Researcher: An aspartate on a loop of L-fucose mutarotase from Bacteroidota shares this binding site with an arginine, so an antibody Fv has to accommodate both charges.

The target sequence is: MQRFVLTLDLVDDPGLIERYLEAHRNIWPEIPAGIREVGITGMDIYRDGNRLVMIMQMPDSIDCDAAMERLATLPRQAEWEEFVGQFQQCDPGSTSAGKWRQMNRIFELPSPHNTSNNNNNDDHGK

The starting Fv is: VH: QVQLVQSGAEVKKPGASVKVSCKAFGYTFTDHRIHWVRQAPGQGLEWVGWIIPRYGKTNYAQKFQGRVTMTRDTSISTAYMELSRLRSDDTAVYYCARKSSPPGSLDIWGQGTMVTVSS VL: DIQMTQSPSSVSASVGDRVTIACRASESLMGRLNWYQQRPGKAPQLLIYAKSKLQSGVPSRFSGSGSGTDFTLTINSLQPEDFATYYCQQSTSWEFTFGGGTKLEIK

Backbone model:
Amino acid sequence: MQRFVLTLDLVDDPGLIERYLEAHRNIWPEIPAGIREVGITGMDIYRDGNRLVMIMQMPDSIDCDAAMERLATLPRQAEWEEFVGQFQQCDPGSTSAGKWRQMNRIFELPSPHNTSNNNNNDDHGK
Amino acid sequence: QVQLVQSGAEVKKPGASVKVSCKAFGYTFTDHRIHWVRQAPGQGLEWVGWIIPRYGKTNYAQKFQGRVTMTRDTSISTAYMELSRLRSDDTAVYYCARKSSPPGSLDIWGQGTMVTVSS
Amino acid sequence: DIQMTQSPSSVSASVGDRVTIACRASESLMGRLNWYQQRPGKAPQLLIYAKSKLQSGVPSRFSGSGSGTDFTLTINSLQPEDFATYYCQQSTSWEFTFGGGTKLEIK
């Protein structure tokens, strides 16, 4: 399972932030459909002030680059990106791949590999 | 037609500040992020930071935090980079470059501004 | 920061040769890898963006490939004007980083 942690800043205006939140509460049905179609199995977006953090997940068998390129061509995806762009601090005409930035991982808990009291638990308990 | 034109070479003493300008032509200045990249003589490219002209938001490489300030004047389509408390190892050519939309490469570069720091 | 390692640091080749330059990132780039050419005394110029897409006006003898953390620039049928330094650069994080460069010299 691949996991990506991405960040993006909203325009720091309470009214625009609220409209962005509302757009996600009543998200266009084509948007999650396209996300699922390209093999994304999880997507959560969190907010702290005007900063967003997205946690995105997909199987290791999926090429993330290809998935994101394909997503941009699916129904209403370009229209959605233009629409939400008014709320985001991004360049005009940006796609999701051009807006969201990968966060640096500063710590990963070491796996207790090859040792398990449950016999043959080869890091499956992560 | 699309181009970035930078201010002329500067010679500075250690401890001084320098401000380099970067004027945009042939495109809508507020539609593209501006990056600053420097290159010391005989060395590779080193990213300094970026500014989003529409919002004035900046992001600086950790190495330059506290010494660099990036600004812009949207009325004249010009970005600025100011570096303070100059040291001899700040001697470099400083480039501005435009971020493409999308997916985010540096597609147009200024001609570079040589900044020499010597006593 | 995402560390970018280029190899080799220099390469000698003859006109007509095929040259391959490698770039490795410390983290997955999600395909946000660019290649630049810098001729002596000139500003860098974009060659390839999004790991494999040629910038307008770049000859088709240049190609890019790779995924995840490992990327390659290939120059087929090297020309005299291709003697330059080549840089990879990641744009996946807020802080861009460049590889150390690969100087391509005539043999």

How should I read the variants?

Modeller: Every structure and outcome here is a computational estimate, and none has been measured. Binder residues carry HC or LC for the heavy or light chain, and residues without a prefix, such as that aspartate, D91, and that arginine, R101, belong to the target. Numbering is sequential along each chain. Each variant is compared with the working design, the best one so far.

Researcher: What happens with LC S28->Y in CDR-L1 and LC K51->H in CDR-L2?

Modeller: The pair is predicted to destabilize the complex greatly. LC S28 hydrogen-bonds to Q102 through its backbone, and LC K51 forms a salt bridge with D65. A mostly neutral histidine would probably give up that bridge, but the variant has no reliable pose to confirm it.

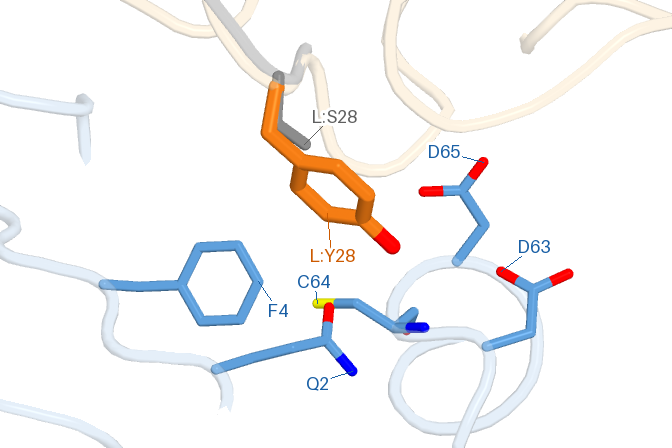
LC S28->Y is overlaid on the earlier pose near F4, C64 and D65, with the old side chain gray, the new one orange and target residues blue. Here and below, any dashes link polar atoms that lie close in one sampled model; the discussion ignores those that don't recur across predictions.

Researcher: And HC Y55->F in CDR-H2, with LC S91->Y and LC S93->A in CDR-L3?

Modeller: A large predicted loss. HC Y55 rests against V11 and Q89, the LC S91 backbone bonds to R101, and LC S93 only grazes the target. The new contacts are uncertain, though a tyrosine replacing the small LC S91 may crowd R101.

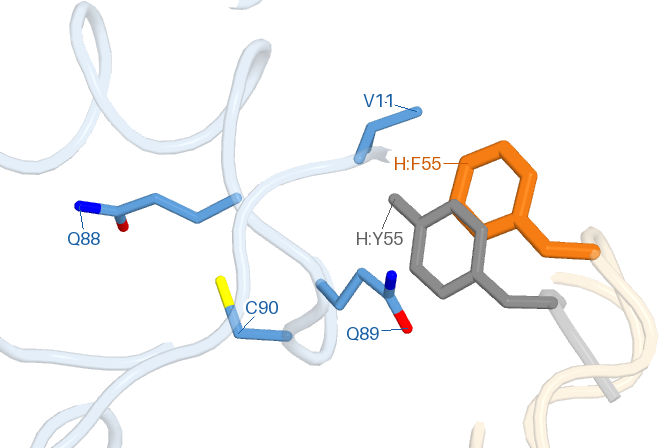
HC Y55->F is shown beside V11, Q88, Q89 and C90.

Researcher: What about LC S28->D, LC K51->Y and LC S93->Y?

Modeller: These are predicted to destabilize the complex sharply, and no dependable pose emerges. Tyrosine cannot supply the charge that LC K51 offers D65, and the added aspartate lies near an acidic stretch of the target. Either could contribute.

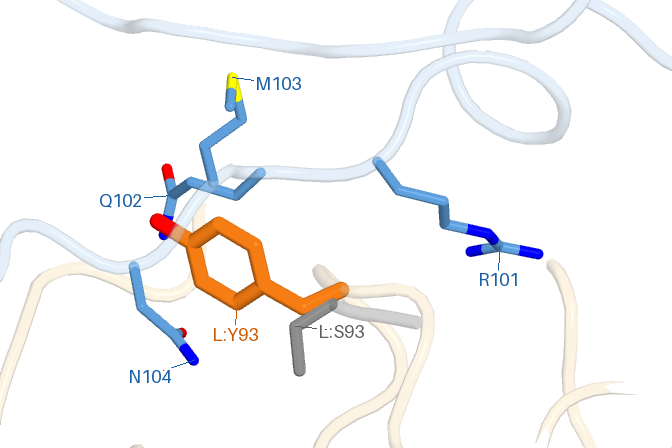
LC S93->Y is overlaid on the earlier pose near R101, Q102 and N104.

Researcher: How do HC R33->H in CDR-H1 and HC P103->N in CDR-H3 fare?

Modeller: They bring a large predicted gain and enter the working design. HC R33 bonds to D91 through its backbone but holds a positive charge close to R101, whereas HC H33 just brushes D91. Neither residue at HC 103 makes a steady contact here. The HC P102 backbone gains a bond to T95, while contacts with V11, P92 and D65 lapse elsewhere. Relief of charge repulsion is plausible, although neither mutation is isolated.

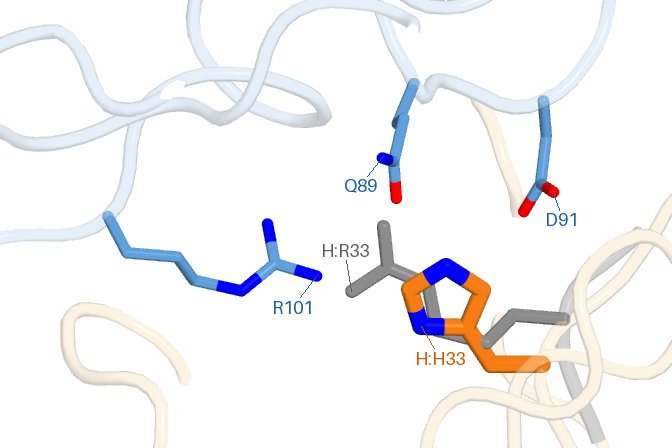
HC R33->H is shown with Q89, D91 and R101.

Researcher: What of HC D31->K in CDR-H1 with LC G31->D in CDR-L1?

Modeller: The predicted loss is large. HC D31 lies against P92, and LC G31 sits at the edge of D65. An aspartate there may repel D65, but the variant cannot be placed with confidence.

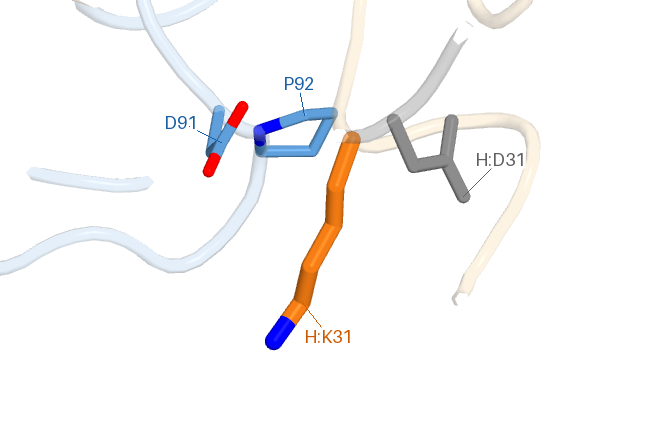
HC D31->K is shown beside D91 and P92.

Researcher: Suppose the mutations are HC P102->W, LC G31->E and LC T92->S?

Modeller: That set is predicted to destabilize the complex severely. HC P102 bonds to T95, while LC T92 lies against Q102 and pairs with it backbone to backbone. With no trustworthy new pose, I can only suggest that tryptophan disturbs CDR-H3 or that another acid near D65 is unwelcome.

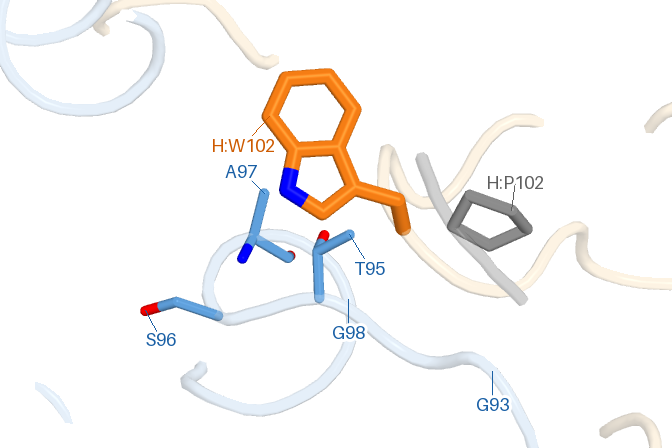
HC P102->W is overlaid on the earlier pose near G93, T95 and G98.

Researcher: And HC S101->R in CDR-H3 with LC K53->Y in CDR-L2?

Modeller: A large predicted loss, with the pose unresolved. HC S101 skims the loop around D91 and P92, where arginine may be too long despite its complementary charge. Tyrosine also removes the charge behind the salt bridge from LC K53 to E69.

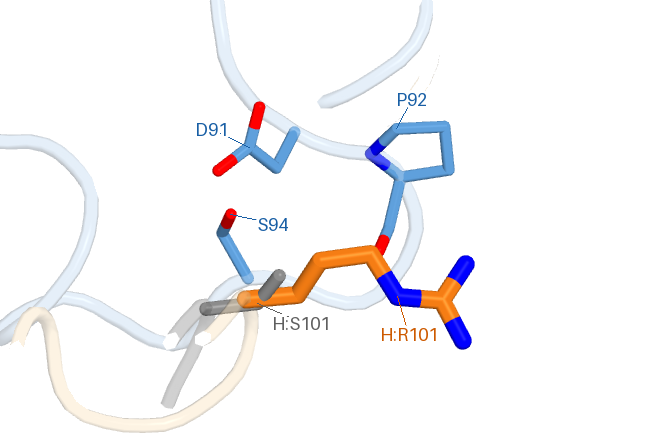
HC S101->R is shown with D91, P92 and S94.

Researcher: What comes of HC D31->L, HC H32->P and LC R32->S?

Modeller: They are predicted to destabilize the complex greatly. HC D31 meets P92, HC H32 lightly touches D91, and LC R32 leans on A97 while bonding to the W100 backbone. Serine probably cannot reach that far, and proline may distort CDR-H1, but the new arrangement is uncertain.

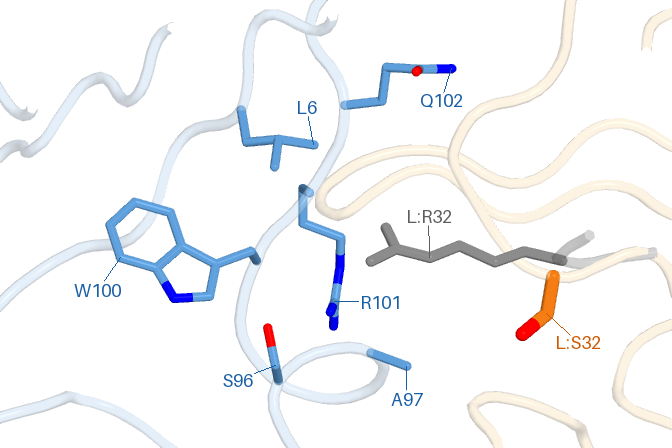
LC R32->S is overlaid on the earlier pose near A97, W100 and R101.

Researcher: How about HC H33->R, HC P102->K and, in CDR-L3, LC W94->Y?

Modeller: This is a predicted loss. HC K102 keeps the backbone bond to T95, and LC Y94 sits against T7 and R101 as the tryptophan does. HC R33 again puts like charge beside R101, which makes repulsion a reasonable suspect, though three things change together.

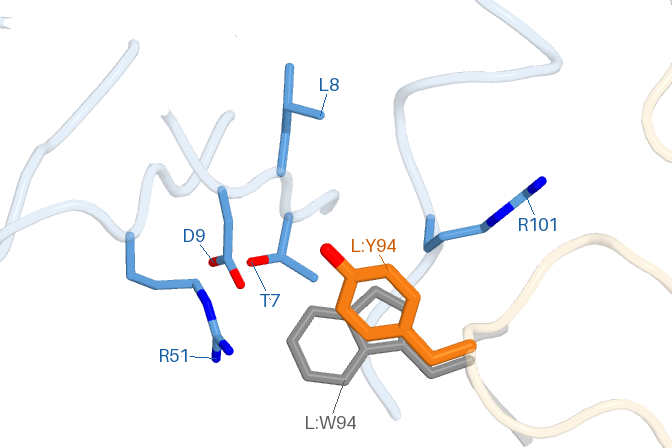
LC W94->Y is shown with T7, D9 and R101.

Researcher: What about HC I52->Y in CDR-H2, with HC K99->S and HC P102->N in CDR-H3?

Modeller: They are predicted to stabilize the complex, and all three are carried forward. HC I52 has no steady contact, whereas HC Y52 settles against C90 and D91, hydrogen-bonding to both backbones and to the D91 side chain. HC S99 gives up the lysine's salt bridge with D91 but also removes a positive charge near R101. HC N102 loses the T95 bond and only skims the loop. Elsewhere, HC S101 gains a bond to D91, and LC W94 one to the T7 backbone. Neutral hydrogen bonding may suit this spot between opposite charges.

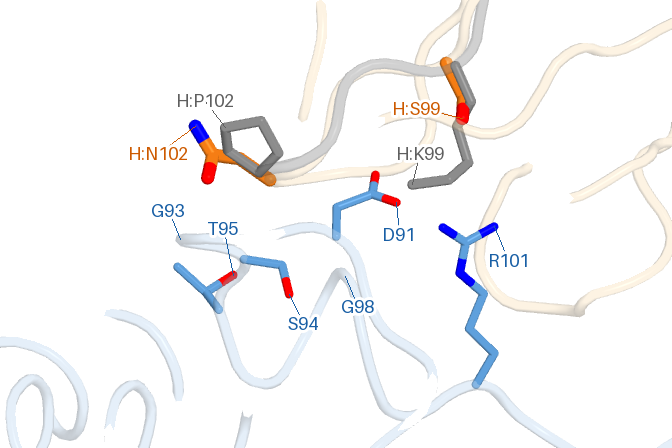
HC P102->N and HC K99->S are shown with D91, S94, T95 and R101.

Researcher: And HC Y52->F, HC N102->E and LC W94->Y?

Modeller: The result is a large predicted loss. HC F52 touches Q89 and C90 but, lacking the hydroxyl, makes none of the tyrosine's hydrogen bonds. HC E102 hardly reaches the loop, and LC Y94 stays against R101 and T7 without bonding to the T7 backbone. HC S101 also loses its bond to D91. Weaker polar contact around D91 is a likely contributor.

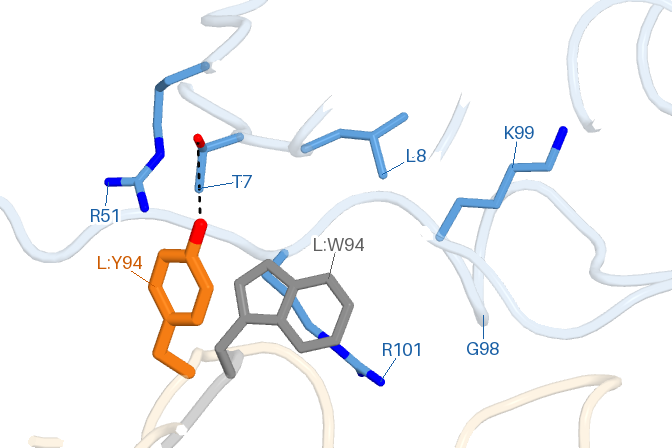
LC W94->Y is shown near T7, K99 and R101.

Researcher: What do HC Y55->Q, HC S101->T and LC S91->F do?

Modeller: They are predicted to destabilize the complex strongly, leaving no credible pose. Glutamine removes the ring that covers V11 and Q89. Threonine adds a branch where HC S101 bonds to D91, and phenylalanine adds bulk where LC S91 grazes R101, so crowding is also possible.

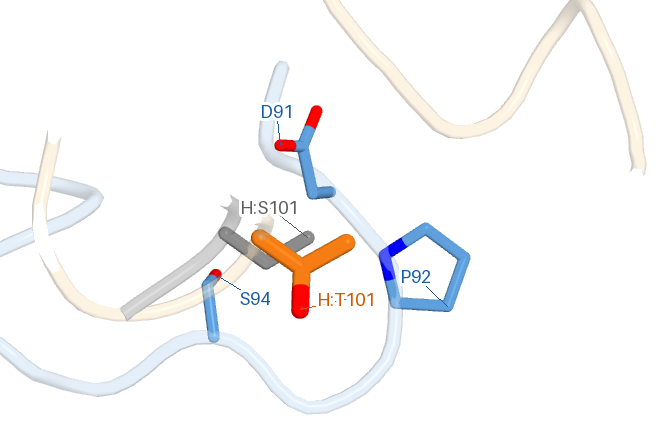
HC S101->T is overlaid on the earlier pose beside D91, P92 and S94.

Researcher: How does the variant with HC H32->R, HC G104->N and LC W94->Y compare?

Modeller: It gives a predicted gain and becomes the working design. HC R32 turns a glancing contact with D91 into a salt bridge, and HC N104 hydrogen-bonds to R101, which the glycine only brushes. HC N102 now bonds to D91 and S94, while HC S101 lets go of D91. LC Y94 trades the T7 backbone bond for packing. Since that tyrosine also appears in losing variants, the heavy-chain mutations seem the likelier source of the gain.

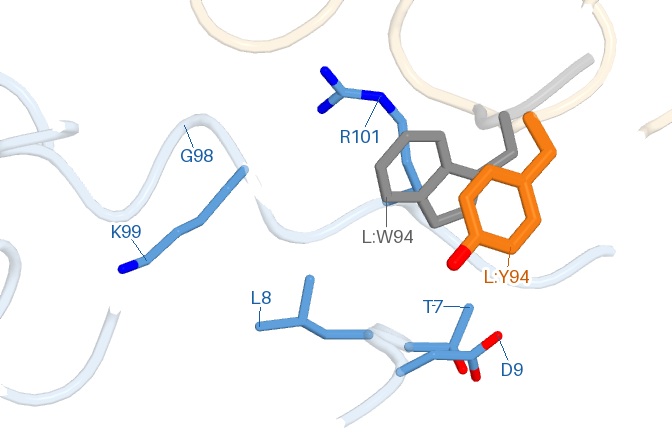
LC W94->Y is shown among T7, L8, D9 and R101.

Researcher: What about HC R54->F in CDR-H2, LC L29->N in CDR-L1 and LC S93->W?

Modeller: A large predicted loss. The original residues make only faint contact: HC R54 with P92, LC L29 with Q102, and LC S93 with R101 and Q102. Those contacts do not explain the result, and the variant has no reliable pose.

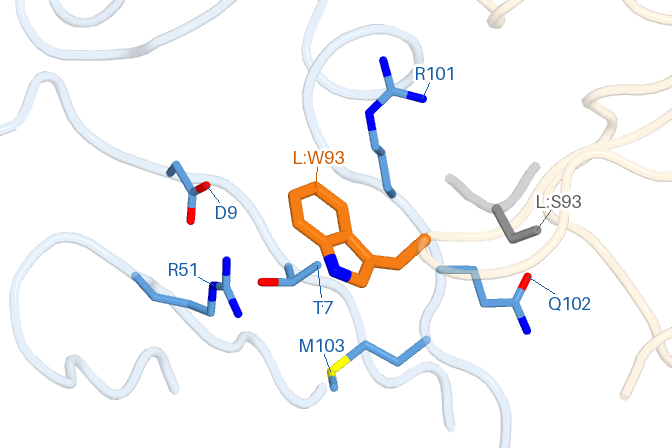
LC S93->W is shown with T7, R101 and Q102.

Researcher: And HC Y55->I with LC K51->S?

Modeller: Together they are predicted to destabilize the complex greatly. HC I55 still meets Q89 but no longer V11, and LC S51 barely reaches D65, so that salt bridge is gone. The bridge from HC R32 to D91 and some HC Y52 contacts disappear too, suggesting effects beyond the mutated positions.

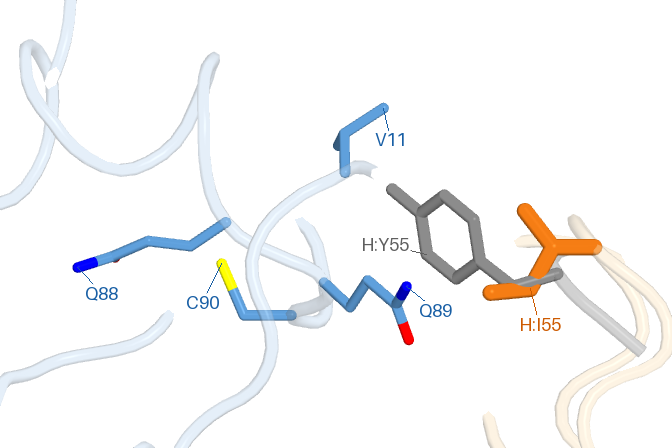
HC Y55->I is shown beside V11, Q88, Q89 and C90.

Researcher: What happens with HC S99->T and HC S100->G in CDR-H3, plus LC T92->V?

Modeller: The predicted loss is large. HC T99 gains a hydrogen bond to D91, while HC G100 loses a faint contact there. LC V92 keeps the backbone pairing with Q102 but loses threonine's additional bond and packing. Although HC H33 and HC N103 pick up contacts, HC R32 loses its salt bridge and HC N102 its bonds to D91 and S94. Glycine may let CDR-H3 rearrange unfavorably.

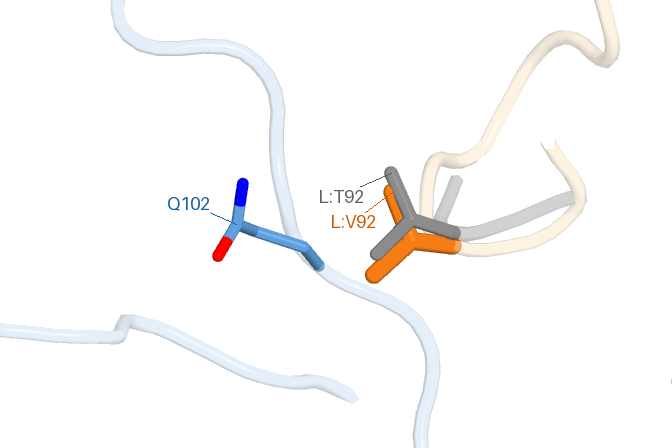
LC T92->V is shown beside Q102.

Researcher: How about HC N102->K with LC S91->D?

Modeller: That pair is predicted to destabilize the complex sharply. In the working design, HC N102 bonds to S94 and S96, engages D91 and R101 through its backbone, and nestles against G98 and K99. HC K102 merely grazes T95. LC D91, like the serine, scarcely touches R101 and forms no salt bridge, while HC R32 loses its own bridge. Lysine probably cannot reproduce asparagine's compact network.

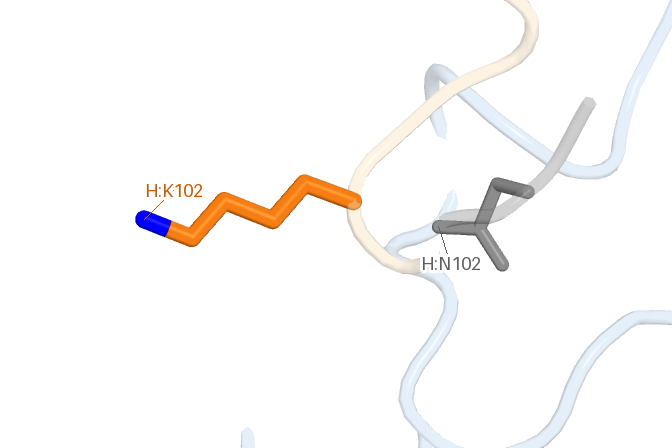
HC N102->K is shown with the old binder overlaid on the new pose and no target residue close enough to draw.

Researcher: Which design comes out best overall?

Modeller: The one carrying HC H32->R, HC R33->H, HC I52->Y, HC K99->S, HC P102->N, HC P103->N, HC G104->N and LC W94->Y. It shows a large predicted gain over the start, with a confidently modelled interface.

Its sequence is: VH: QVQLVQSGAEVKKPGASVKVSCKAFGYTFTDRHIHWVRQAPGQGLEWVGWIYPRYGKTNYAQKFQGRVTMTRDTSISTAYMELSRLRSDDTAVYYCARSSSNNNSLDIWGQGTMVTVSS VL: DIQMTQSPSSVSASVGDRVTIACRASESLMGRLNWYQQRPGKAPQLLIYAKSKLQSGVPSRFSGSGSGTDFTLTINSLQPEDFATYYCQQSTSYEFTFGGGTKLEIK

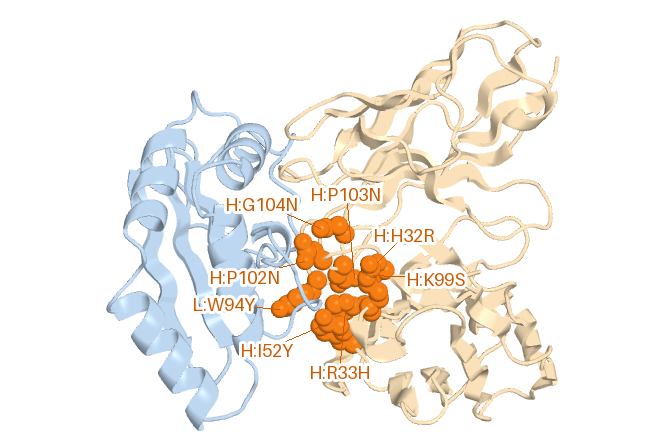
The whole final complex is shown with the target pale blue, the binder pale orange and side chains that differ from the start as orange spheres.

Researcher: So what does this target want from a binder?

Modeller: The predictions favor a polar network around D91 and R101: arginine at HC 32 for the salt bridge, tyrosine at HC 52 for packing and hydrogen bonds, and asparagines at HC 102 to 104 to engage the loop and R101. They favor keeping HC Y55 against V11 and Q89, LC T92 against Q102, LC R32 at the W100 backbone, and lysines at LC 51 and LC 53 facing D65 and E69. Either tryptophan or tyrosine fits LC 94. HC K57 bridges to D9 and LC M30 covers F4, L6 and C64, though neither is varied.

They disfavor positive charge at HC 33 near R101, acids at LC 31 near D65, and bulkier replacements for the serines at HC 101, LC 91 and LC 93. Because every variant combines mutations, each of these preferences remains an inference.